# Editing a minibinder against ribosomal protein uL11

The target is large ribosomal subunit protein uL11.

Target sequence: MAKKVAGQLKLQVKAGSANPSPPIGPALGQRGINIMEFCKAFNAATQEMEKGMPIPVVITYYQDKSFTFAMKQPPMTYWLKKEAKITSGSKTPGKGAKVGSITKAQVKTIAEAKMKDLNAADIEGAMAMVEGSARAMGLEVVG

Starting binder: GGSREERRHLREALAFARAEEERQRRRVLRALRSGRVSREEIIRLKIALMDARSKREFYARELREAQ

Predicted structure:
């Protein structure tokens, strides 16, 4: 008897910190998925990760109320924030003000880590994507 | 294109994330206008704002892709 997919649900959940609060609880509960079962499984699967790391999750749920989930790499902004030298401009609210800087070497490190999730043909393309994201969040690319 | 149910979820998640980002933005502005908040605390507040913005951008992107 093959399981039939009832749908998919996309969430961003912090590693080690899944709990029934919105949006997790309402999203799962409305679809009949056991909220605590998911939270326990996700927290166990992320126990070795840095706590609080934002993980994109695709939950596939089935007509029998069972589920599986797949975790993707953290969003680009997490890696950029972690690697970047954050500077505080005391003047605010500067929409165009830089919040920090990042080097090409750090860009390469992030691109290598994100390679599987990026739709890039090679490392140079992946690096270009990372640099674009860095500039969009207010980082200066140096080096 | 996502289903109508998926789009509804994403709209609700996005609304929640927008409110959280706006709250964090106000905290940063209040701290800077006060002039009495330490540099370390301002940095923590700006990091919290970046986190909230990232989550809002995630749901906004997913909603655009589901439409």
């Amino acid at each position: 008897m093959a399981k039939k997919v009832a749908g998919q649900l996309k969430l961003q959940v912090k590693a080690g910190s899944a709990n029934p609060s919105p949006p997790i609880g309402p999203a799962l509960g409305q679809r009949g998925i056991n909220i605590m079962e998911f939270c326990k499984a996700f927290n166990a699967a992320t126990q070795e990760m840095e706590k609080g790391m934002p993980i994109p999750v695709v939950i596939t749920y089935y007509q029998d109320k069972s589920f599986t989930f797949a975790m993707k790499q953290p969003p680009m902004t997490y890696w950029l924030k972690k690697e970047a030298k954050i500077t505080s401009g005391s003047k605010t609210p500067g929409k165009g003000a830089k919040v920090g800087s990042i080097t090409k070497a750090q860009v390469k490190t992030i691109a290598e880590a994100k390679m599987k999730d990026l739709n890039a043909a090679d490392i140079e393309g992946a690096m270009a994507m990372v640099e674009g994201s860095a500039r969009a969040m207010g980082l200066e690319v140096v080096g | 294109g996502g289903s109508r149910e998926e789009r509804r979820h994403l709209r609700e998640a996005l609304a929640f994330a927008r409110a959280e980002e706006e709250r964090q933005r106000r905290r940063v502005l209040r701290a800077l206008r006060s002039g009495r908040v330490s540099r370390e605390e301002i940095i923590r507040l700006k990091i919290a704002l970046m986190d909230a913005r990232s989550k809002r951008e995630f749901y906004a992107r997913e909603l655009r892709e589901a439409q």

All structures and binding outcomes here are computed predictions, not measurements.

## Design 1: E6K

Glu6, in the binder's first helix, grazes target Lys10. With E6K, the binder is predicted to bind far more weakly than the starting design, and the edit is dropped. No reliable placement emerges, but repulsion between the new lysine and target Lys10 is a plausible cause.

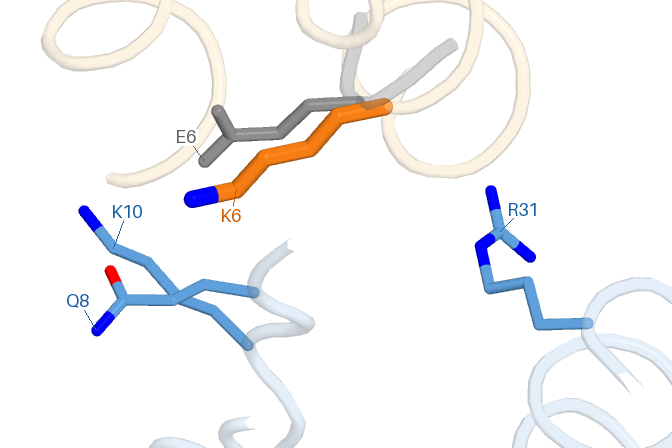
E6K laid onto the earlier pose near target Gln8, Lys10 and Arg31, with the old side chain gray, the new one orange and target residues blue. In every panel, a dashed line is a polar contact in that particular model; only those that persist from model to model count as bonds in the text.

## Design 2: F16M

Binder Phe16, also in the first helix, lightly brushes target Pro22. With F16M introduced, predicted affinity falls, so the starting design stays. The binder's position becomes uncertain, which so faint an original contact does not explain.

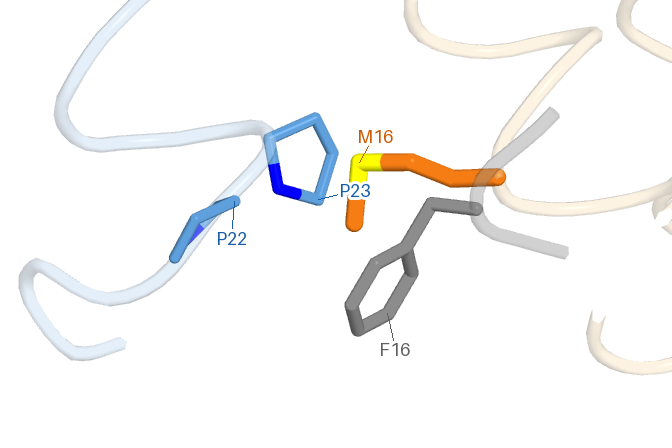
F16M with target Pro22 and Pro23.

## Design 3: K55D

Lys55, in the binder's second helix, only just reaches target Gln12. With K55D, binding rises sharply, per the model, and this becomes the best design so far.

Asp55 hydrogen-bonds to target Gln12, and binder Ser54 switches its hydrogen bond from target Thr77 to Gln12 as well. Binder Glu5 loses a backbone hydrogen bond with target Arg31. The short carboxylate probably suits Gln12 as an acceptor, and it replaces a positive charge near target Lys14 with a negative one.

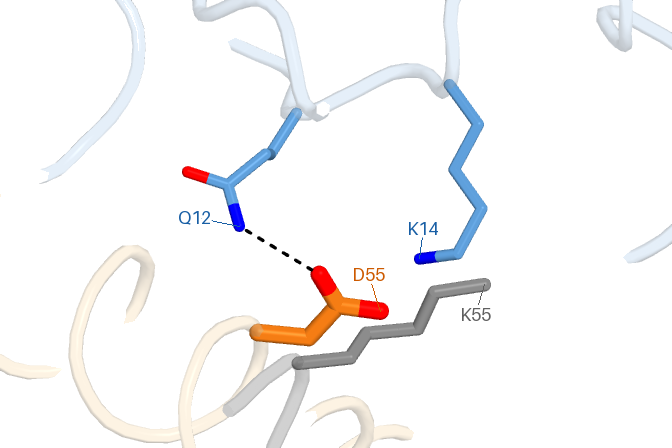
K55D with target Gln12 and Lys14.

## Design 4: E5D and I47Y

Binder Glu5 lies against target Arg31 in a salt bridge, while Ile47, in the second helix, skims target Lys81. Predicted affinity improves over the best design so far, and both edits are carried forward.

The pose shifts. Asp5 keeps the salt bridge, restores the backbone hydrogen bond with Arg31 and adds a hydrogen bond to target Tyr61. Tyr47 rests against target Lys81 and Ile86, where its ring can cover more nonpolar surface. Either edit could account for the gain.

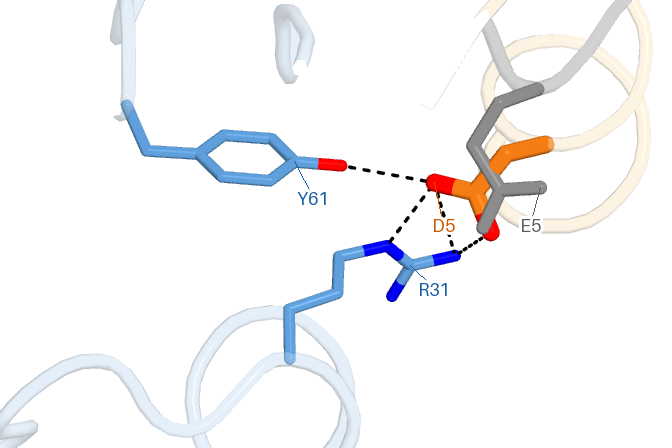
E5D with target Arg31 and Tyr61.

## Design 5: H9M

Binder His9 sits against target Leu9 and Leu11 and hydrogen-bonds to the backbone of Lys10. The H9M binder is predicted to bind much more weakly than the best design so far and is set aside.

Met9 retains target Leu9 but otherwise turns to Ala27 and Arg31. Its side chain cannot donate a hydrogen bond, so losing the link to the target strand's backbone likely matters, along with losing Leu11.

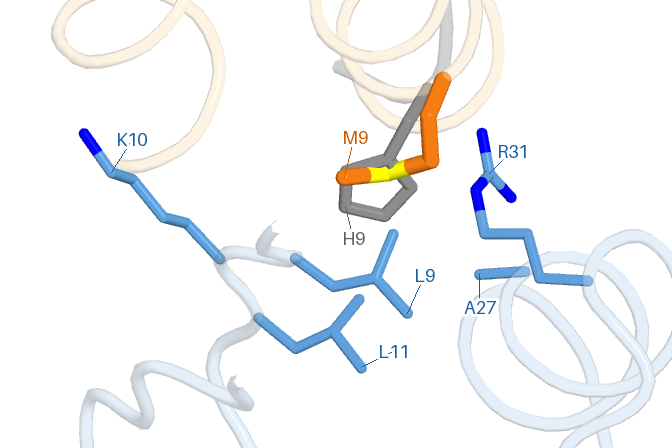
H9M with target Leu9, Lys10, Leu11, Ala27 and Arg31.

## Design 6: G1P, R8K, R39H and Y59F

Binder Gly1 has no lasting target contact, Arg8 sits near the like-charged target Arg31, and Arg39 grazes target Gly89. Binder Tyr59 lies against target Leu11 and hydrogen-bonds to the Gln12 backbone. With these edits introduced, predicted affinity falls, and none is kept.

In a shifted pose, Pro1 and His39 make no stable contact, and Lys8 brushes target Gln30. Phe59 meets target Leu11 and Pro23 but lacks the hydroxyl for the backbone bond. That loss is a reasonable suspect, though it is not isolated.

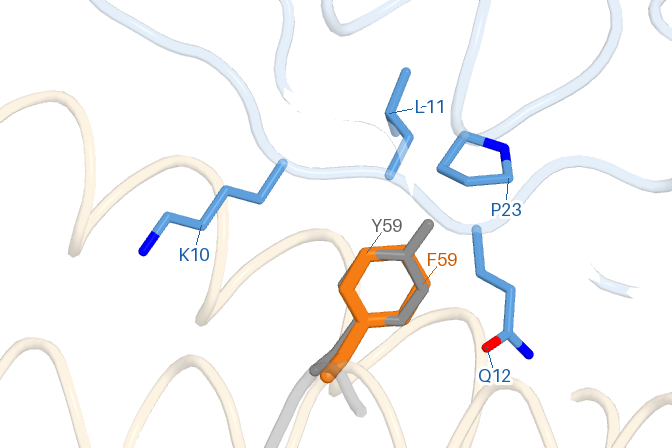
Y59F with target Lys10, Leu11, Gln12 and Pro23.

## Design 7: G1A

Gly1, at the binder's tip, makes no persistent contact. With G1A, binding holds about steady, per the model, and the best design so far is unchanged.

Ala1 also stays clear of the target. As the pose shifts, binder Asp55 gains a salt bridge with target Lys14 and binder Tyr47 leaves target Ile86, changes that may offset each other.

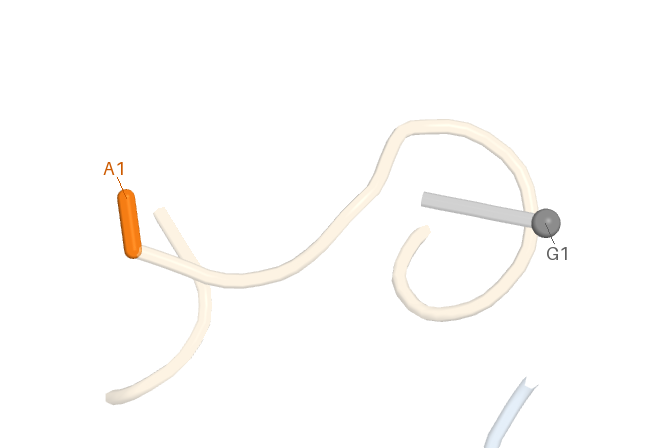
G1A with the old binder laid onto the new pose and no target residue close enough to draw.

## Design 8: K46I and F58L

Binder Lys46 hydrogen-bonds to the backbone of target Gly89, in a loop. Binder Phe58 covers target Lys10, Leu11, Gln12 and Pro56. Predicted affinity is greatly diminished, and the pair is discarded.

The model cannot place this binder with confidence. Isoleucine has no amine to offer the loop, and leucine is smaller than the ring it replaces, so either edit may be responsible.

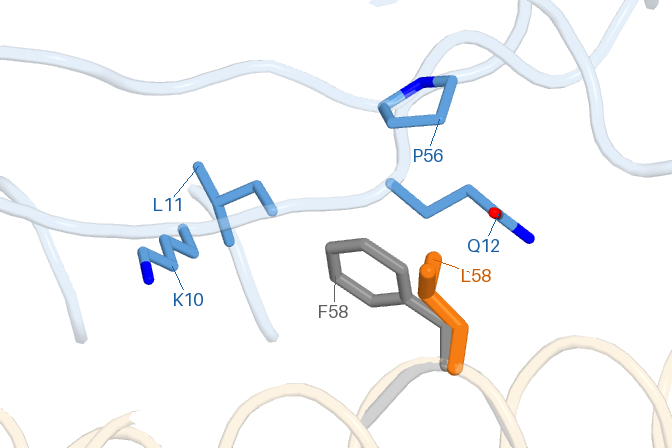
F58L laid onto the earlier pose, with target Lys10, Leu11, Gln12 and Pro56.

## Design 9: F16Y, I43V, K46R and Y59F

Binder Phe16 now rests on target Pro22 and Pro23, and Ile43 on target Ile86. Binder Lys46 and Tyr59 bond to the backbones of target Gly89 and Gln12, respectively. This binder is predicted to bind more weakly than the best design so far, which stays.

Tyr16 keeps only Pro22, the shorter Val43 loses its contact, and Arg46 merely skims target Thr92 and Pro93. Phe59 again touches Leu11 and Pro23 without the hydrogen bond. Several modest losses may add up.

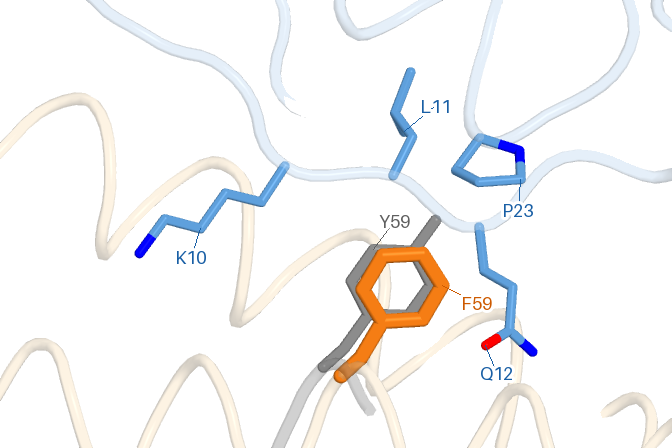
Y59F with target Lys10, Leu11, Gln12 and Pro23.

## Design 10: D5E, F16E, Y47I and S54E

Binder Asp5 engages target Arg31 and Tyr61, and Phe16 covers target Pro22 and Pro23. Binder Tyr47 lies along target Lys81 and Ile86, and Ser54 bonds to target Gln12. With these edits introduced, predicted affinity falls steeply, and all are dropped.

No dependable pose is found. The set reverses both edits of design 4 and puts a charge beside the nonpolar prolines. Either could hurt, as could the glutamate at 54.

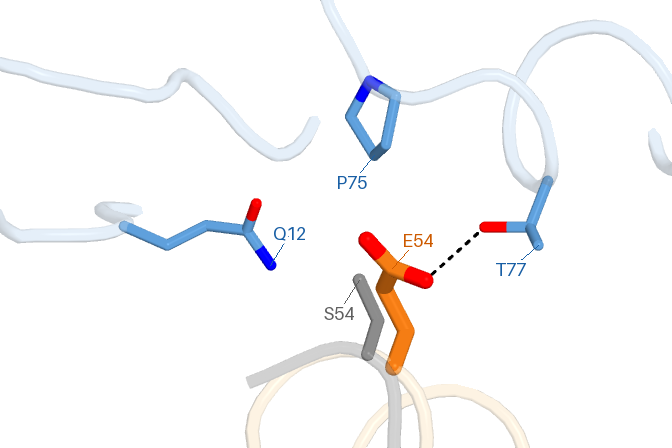
S54E with target Gln12, Pro75 and Thr77.

## Design 11: E12S, Y47M, F58R and E62Y

Binder Glu12 brushes target Gln30, and Tyr47 meets target Lys81 and Ile86. Binder Phe58 covers target Lys10 through Gln12 and Pro56, while Glu62 forms a salt bridge with Lys10. Binding drops sharply, per the model, and the edits are not kept.

The binder adopts a different pose. Ser12 bonds to target Thr68, and Met47 lies among target Met76, Lys114, Met129 and Val130. Arg58 reaches target Asp117 and the Met71 backbone, while Tyr62 has no stable partner. Removing the original rings and the salt bridge together probably undermines the earlier site.

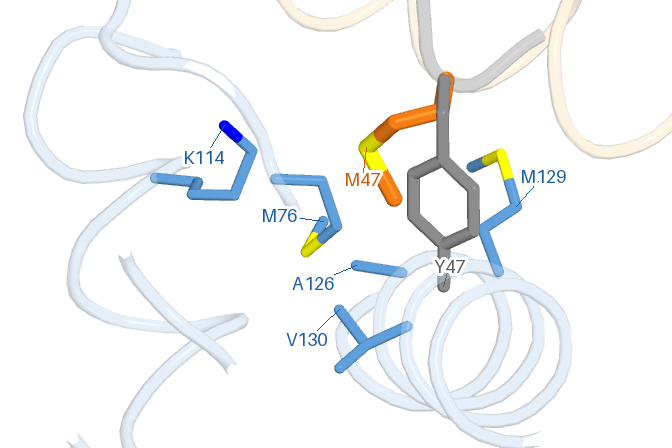
Y47M with the old binder laid onto the new pose, showing target Met76, Lys114, Ala126, Met129 and Val130.

## Design 12: K46D and S54Y

Binder Lys46 bonds to the target Gly89 backbone, and binder Ser54 to target Gln12. Predicted affinity is diminished versus the best design so far, so neither edit is retained.

In a shifted pose, Tyr54 keeps a backbone hydrogen bond with Gln12 and contacts target Pro54, Pro75, Thr77 and Tyr78. Asp46 only grazes target Thr87 and Ser88. Binder Asp55 gains a salt bridge with target Lys14, but binder Asp51 loses its bridge to target Lys81, and binder Tyr47 leaves target Ile86. The lost lysine, a displacing tyrosine, or both may outweigh the added packing.

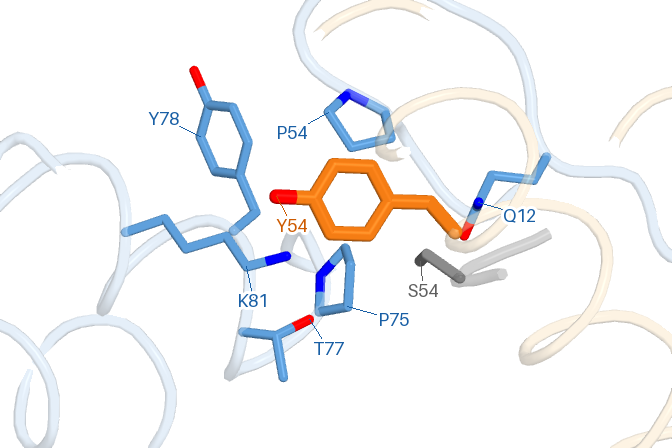
S54Y with target Gln12, Pro54, Pro75, Thr77, Tyr78 and Lys81.

## Design 13: Y59L

Binder Tyr59 rests against target Leu11 and bonds to the Gln12 backbone. The Y59L binder is predicted to bind far more weakly and is set aside.

Its placement is unreliable. Leucine has neither ring nor hydroxyl, and this lone edit, together with the setbacks involving Y59F, suggests that tyrosine's mix of packing and hydrogen bonding matters here.

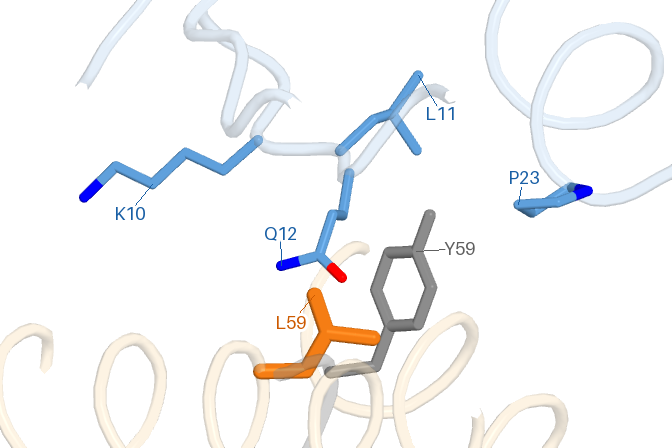
Y59L with target Lys10, Leu11, Gln12 and Pro23.

## Design 14: D5E and F58Y

Binder Asp5 holds target Arg31 and Tyr61, while Phe58 covers target Lys10, Leu11, Gln12 and Pro56. With both edits introduced, predicted affinity falls markedly, and the best design so far stands.

The pose shifts, leaving Glu5 only faintly touching its partners. Tyr58 loses Lys10 but keeps the rest. The longer acid may fit poorly in this arrangement, though the edits cannot be separated.

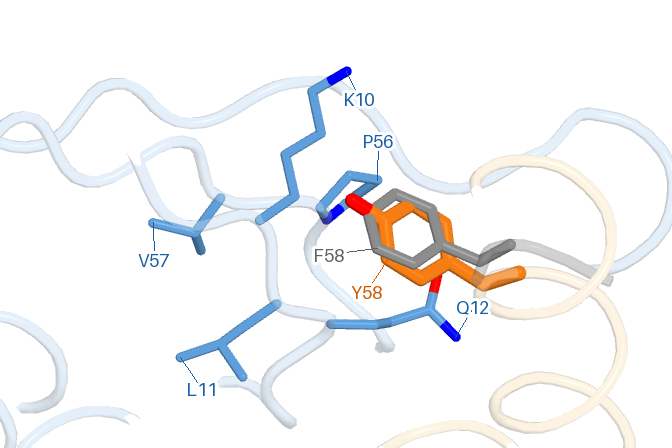
F58Y with target Lys10, Leu11, Gln12, Pro56 and Val57.

## Design 15: L49Y, R53M, S54I and F58Y

In the binder's second helix, Leu49 and Arg53 lack stable contacts, Ser54 bonds to target Gln12, and Phe58 covers target Lys10 through Gln12 and Pro56. Binding rises, per the model, and all these edits enter the best design so far.

Tyr49 reaches target Ala97 and Val99, and Met53 meets target Met137. Ile54 has a backbone hydrogen bond with Gln12 and nestles among target Pro54, Thr77, Lys81 and Met137. Tyr58 preserves the old ring's contacts. Binder Met50 and Glu57 also gain contacts with target Leu139 and Thr77, respectively. Broader nonpolar burial likely helps, though no single edit can be credited. Tyrosine at 58 is evidently tolerated here, which casts more suspicion on D5E in design 14.

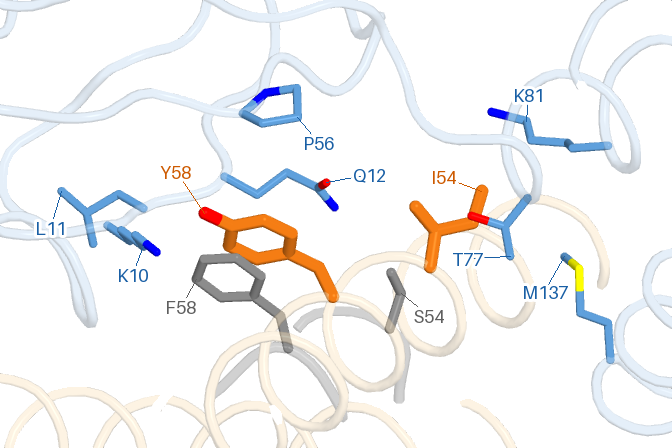
S54I and F58Y with target Lys10, Leu11, Gln12, Pro56, Thr77, Lys81 and Met137.

## Design 16: F16M

Binder Phe16 lies against target Pro22 and Pro23. With F16M, predicted affinity is roughly retained, and the best design so far keeps phenylalanine.

Met16 touches only Pro23, while binder Leu32 gains contact with target Gly89. The same edit hurt in design 2, so the more extensive interface may now cushion it.

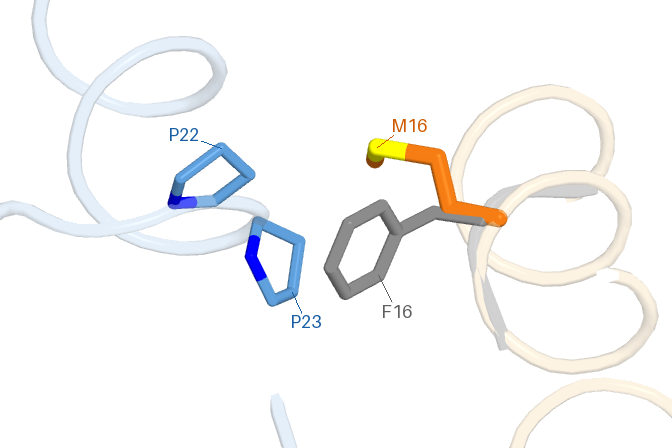
F16M with target Pro22 and Pro23.

## Design 17: F16D, I54A, Y58F and E62K

Binder Phe16 covers target Pro22 and Pro23, and Ile54 sits among target Pro54, Thr77, Lys81 and Met137. Binder Tyr58 spans target Lys10 through Gln12 and Pro56, and Glu62 pairs with Lys10. This binder is predicted to bind much more weakly, and the set is discarded.

No trustworthy placement results. Charge beside the prolines, a cavity left by alanine and a lysine facing target Lys10 are all plausible causes. Y58F is less suspect, since phenylalanine served earlier designs.

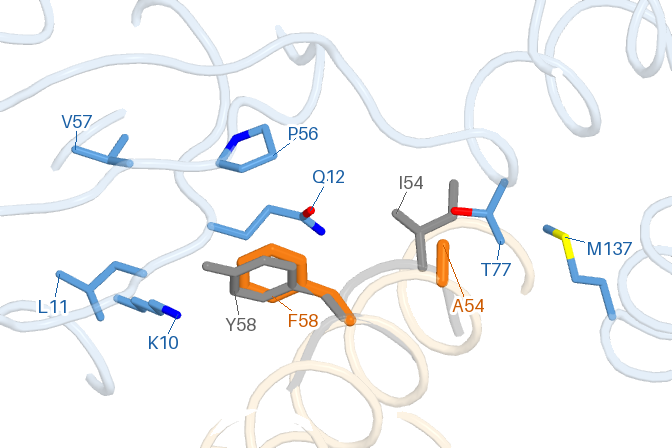
Y58F and I54A laid onto the earlier pose, with target Lys10, Leu11, Gln12, Pro56, Val57, Thr77 and Met137.

## Design 18: K46A and Y58L

Binder Lys46 now runs along target Ile86, Thr87 and Val99 and bonds to the backbones of Thr87, Gly89 and Lys98. Binder Tyr58 covers target Lys10 through Gln12 and Pro56. With these edits introduced, predicted affinity falls steeply, and neither is kept.

The pose is unresolved. As in design 8, the lysine's backbone bonds and the aromatic ring are removed together, so their shares of the loss are unknown.

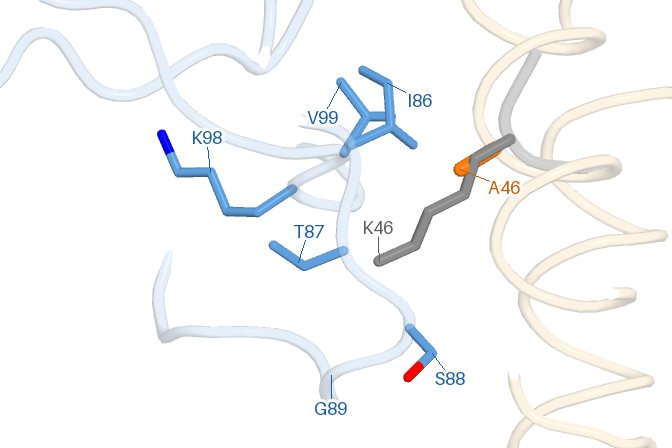
K46A laid onto the earlier pose, with target Ile86, Thr87, Ser88, Gly89, Lys98 and Val99.

## The overall best design

Design 15 is the overall best, carrying E5D, I47Y, L49Y, R53M, S54I, K55D and F58Y. Its interface is modelled with confidence, and it is predicted to bind far better than the starting design.

Final binder: GGSRDERRHLREALAFARAEEERQRRRVLRALRSGRVSREEIIRLKYAYMDAMIDREYYARELREAQ

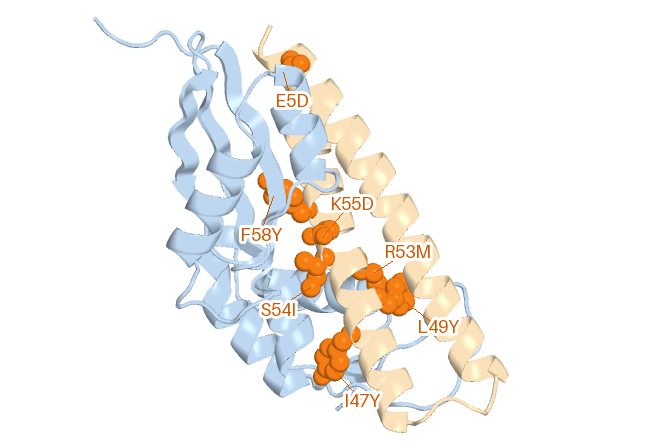
The final complex, with the target pale blue, the binder pale orange and side chains that differ from the start as orange spheres.

## What this target wants from a binder

Along the target strand from Leu9 to Gln12, the predictions favor side chains that both pack and hydrogen-bond to the backbone: binder His9 and Tyr59, each supported by a single edit. An aromatic ring at binder position 58 covers the same strand and target Pro56.

They also favor acids facing the target's basic residues. Binder Asp55, bonded to target Gln12, gives the clearest isolated gain. Binder Glu6 and Glu62 pair with target Lys10, Asp51 with target Lys14 and Lys81, and Asp5 with target Arg31.

Along the second helix, the favored design buries binder Tyr47, Tyr49, Met50, Met53 and Ile54 against a largely nonpolar surface that includes target Ile86, Val99, Met137 and Leu139. Binder Lys46 reaches the backbone of the neighboring target loop. Evidence for these positions comes from grouped edits and modelled contacts, so it is less direct.

The predictions argue against positive charge near target Lys10 or Lys14 and against replacing binder His9 or Tyr59 with purely nonpolar residues. More tentatively, they disfavor replacing binder Lys46, removing the ring at 58, lengthening Asp5, or placing an acid at 16 beside target Pro22 and Pro23.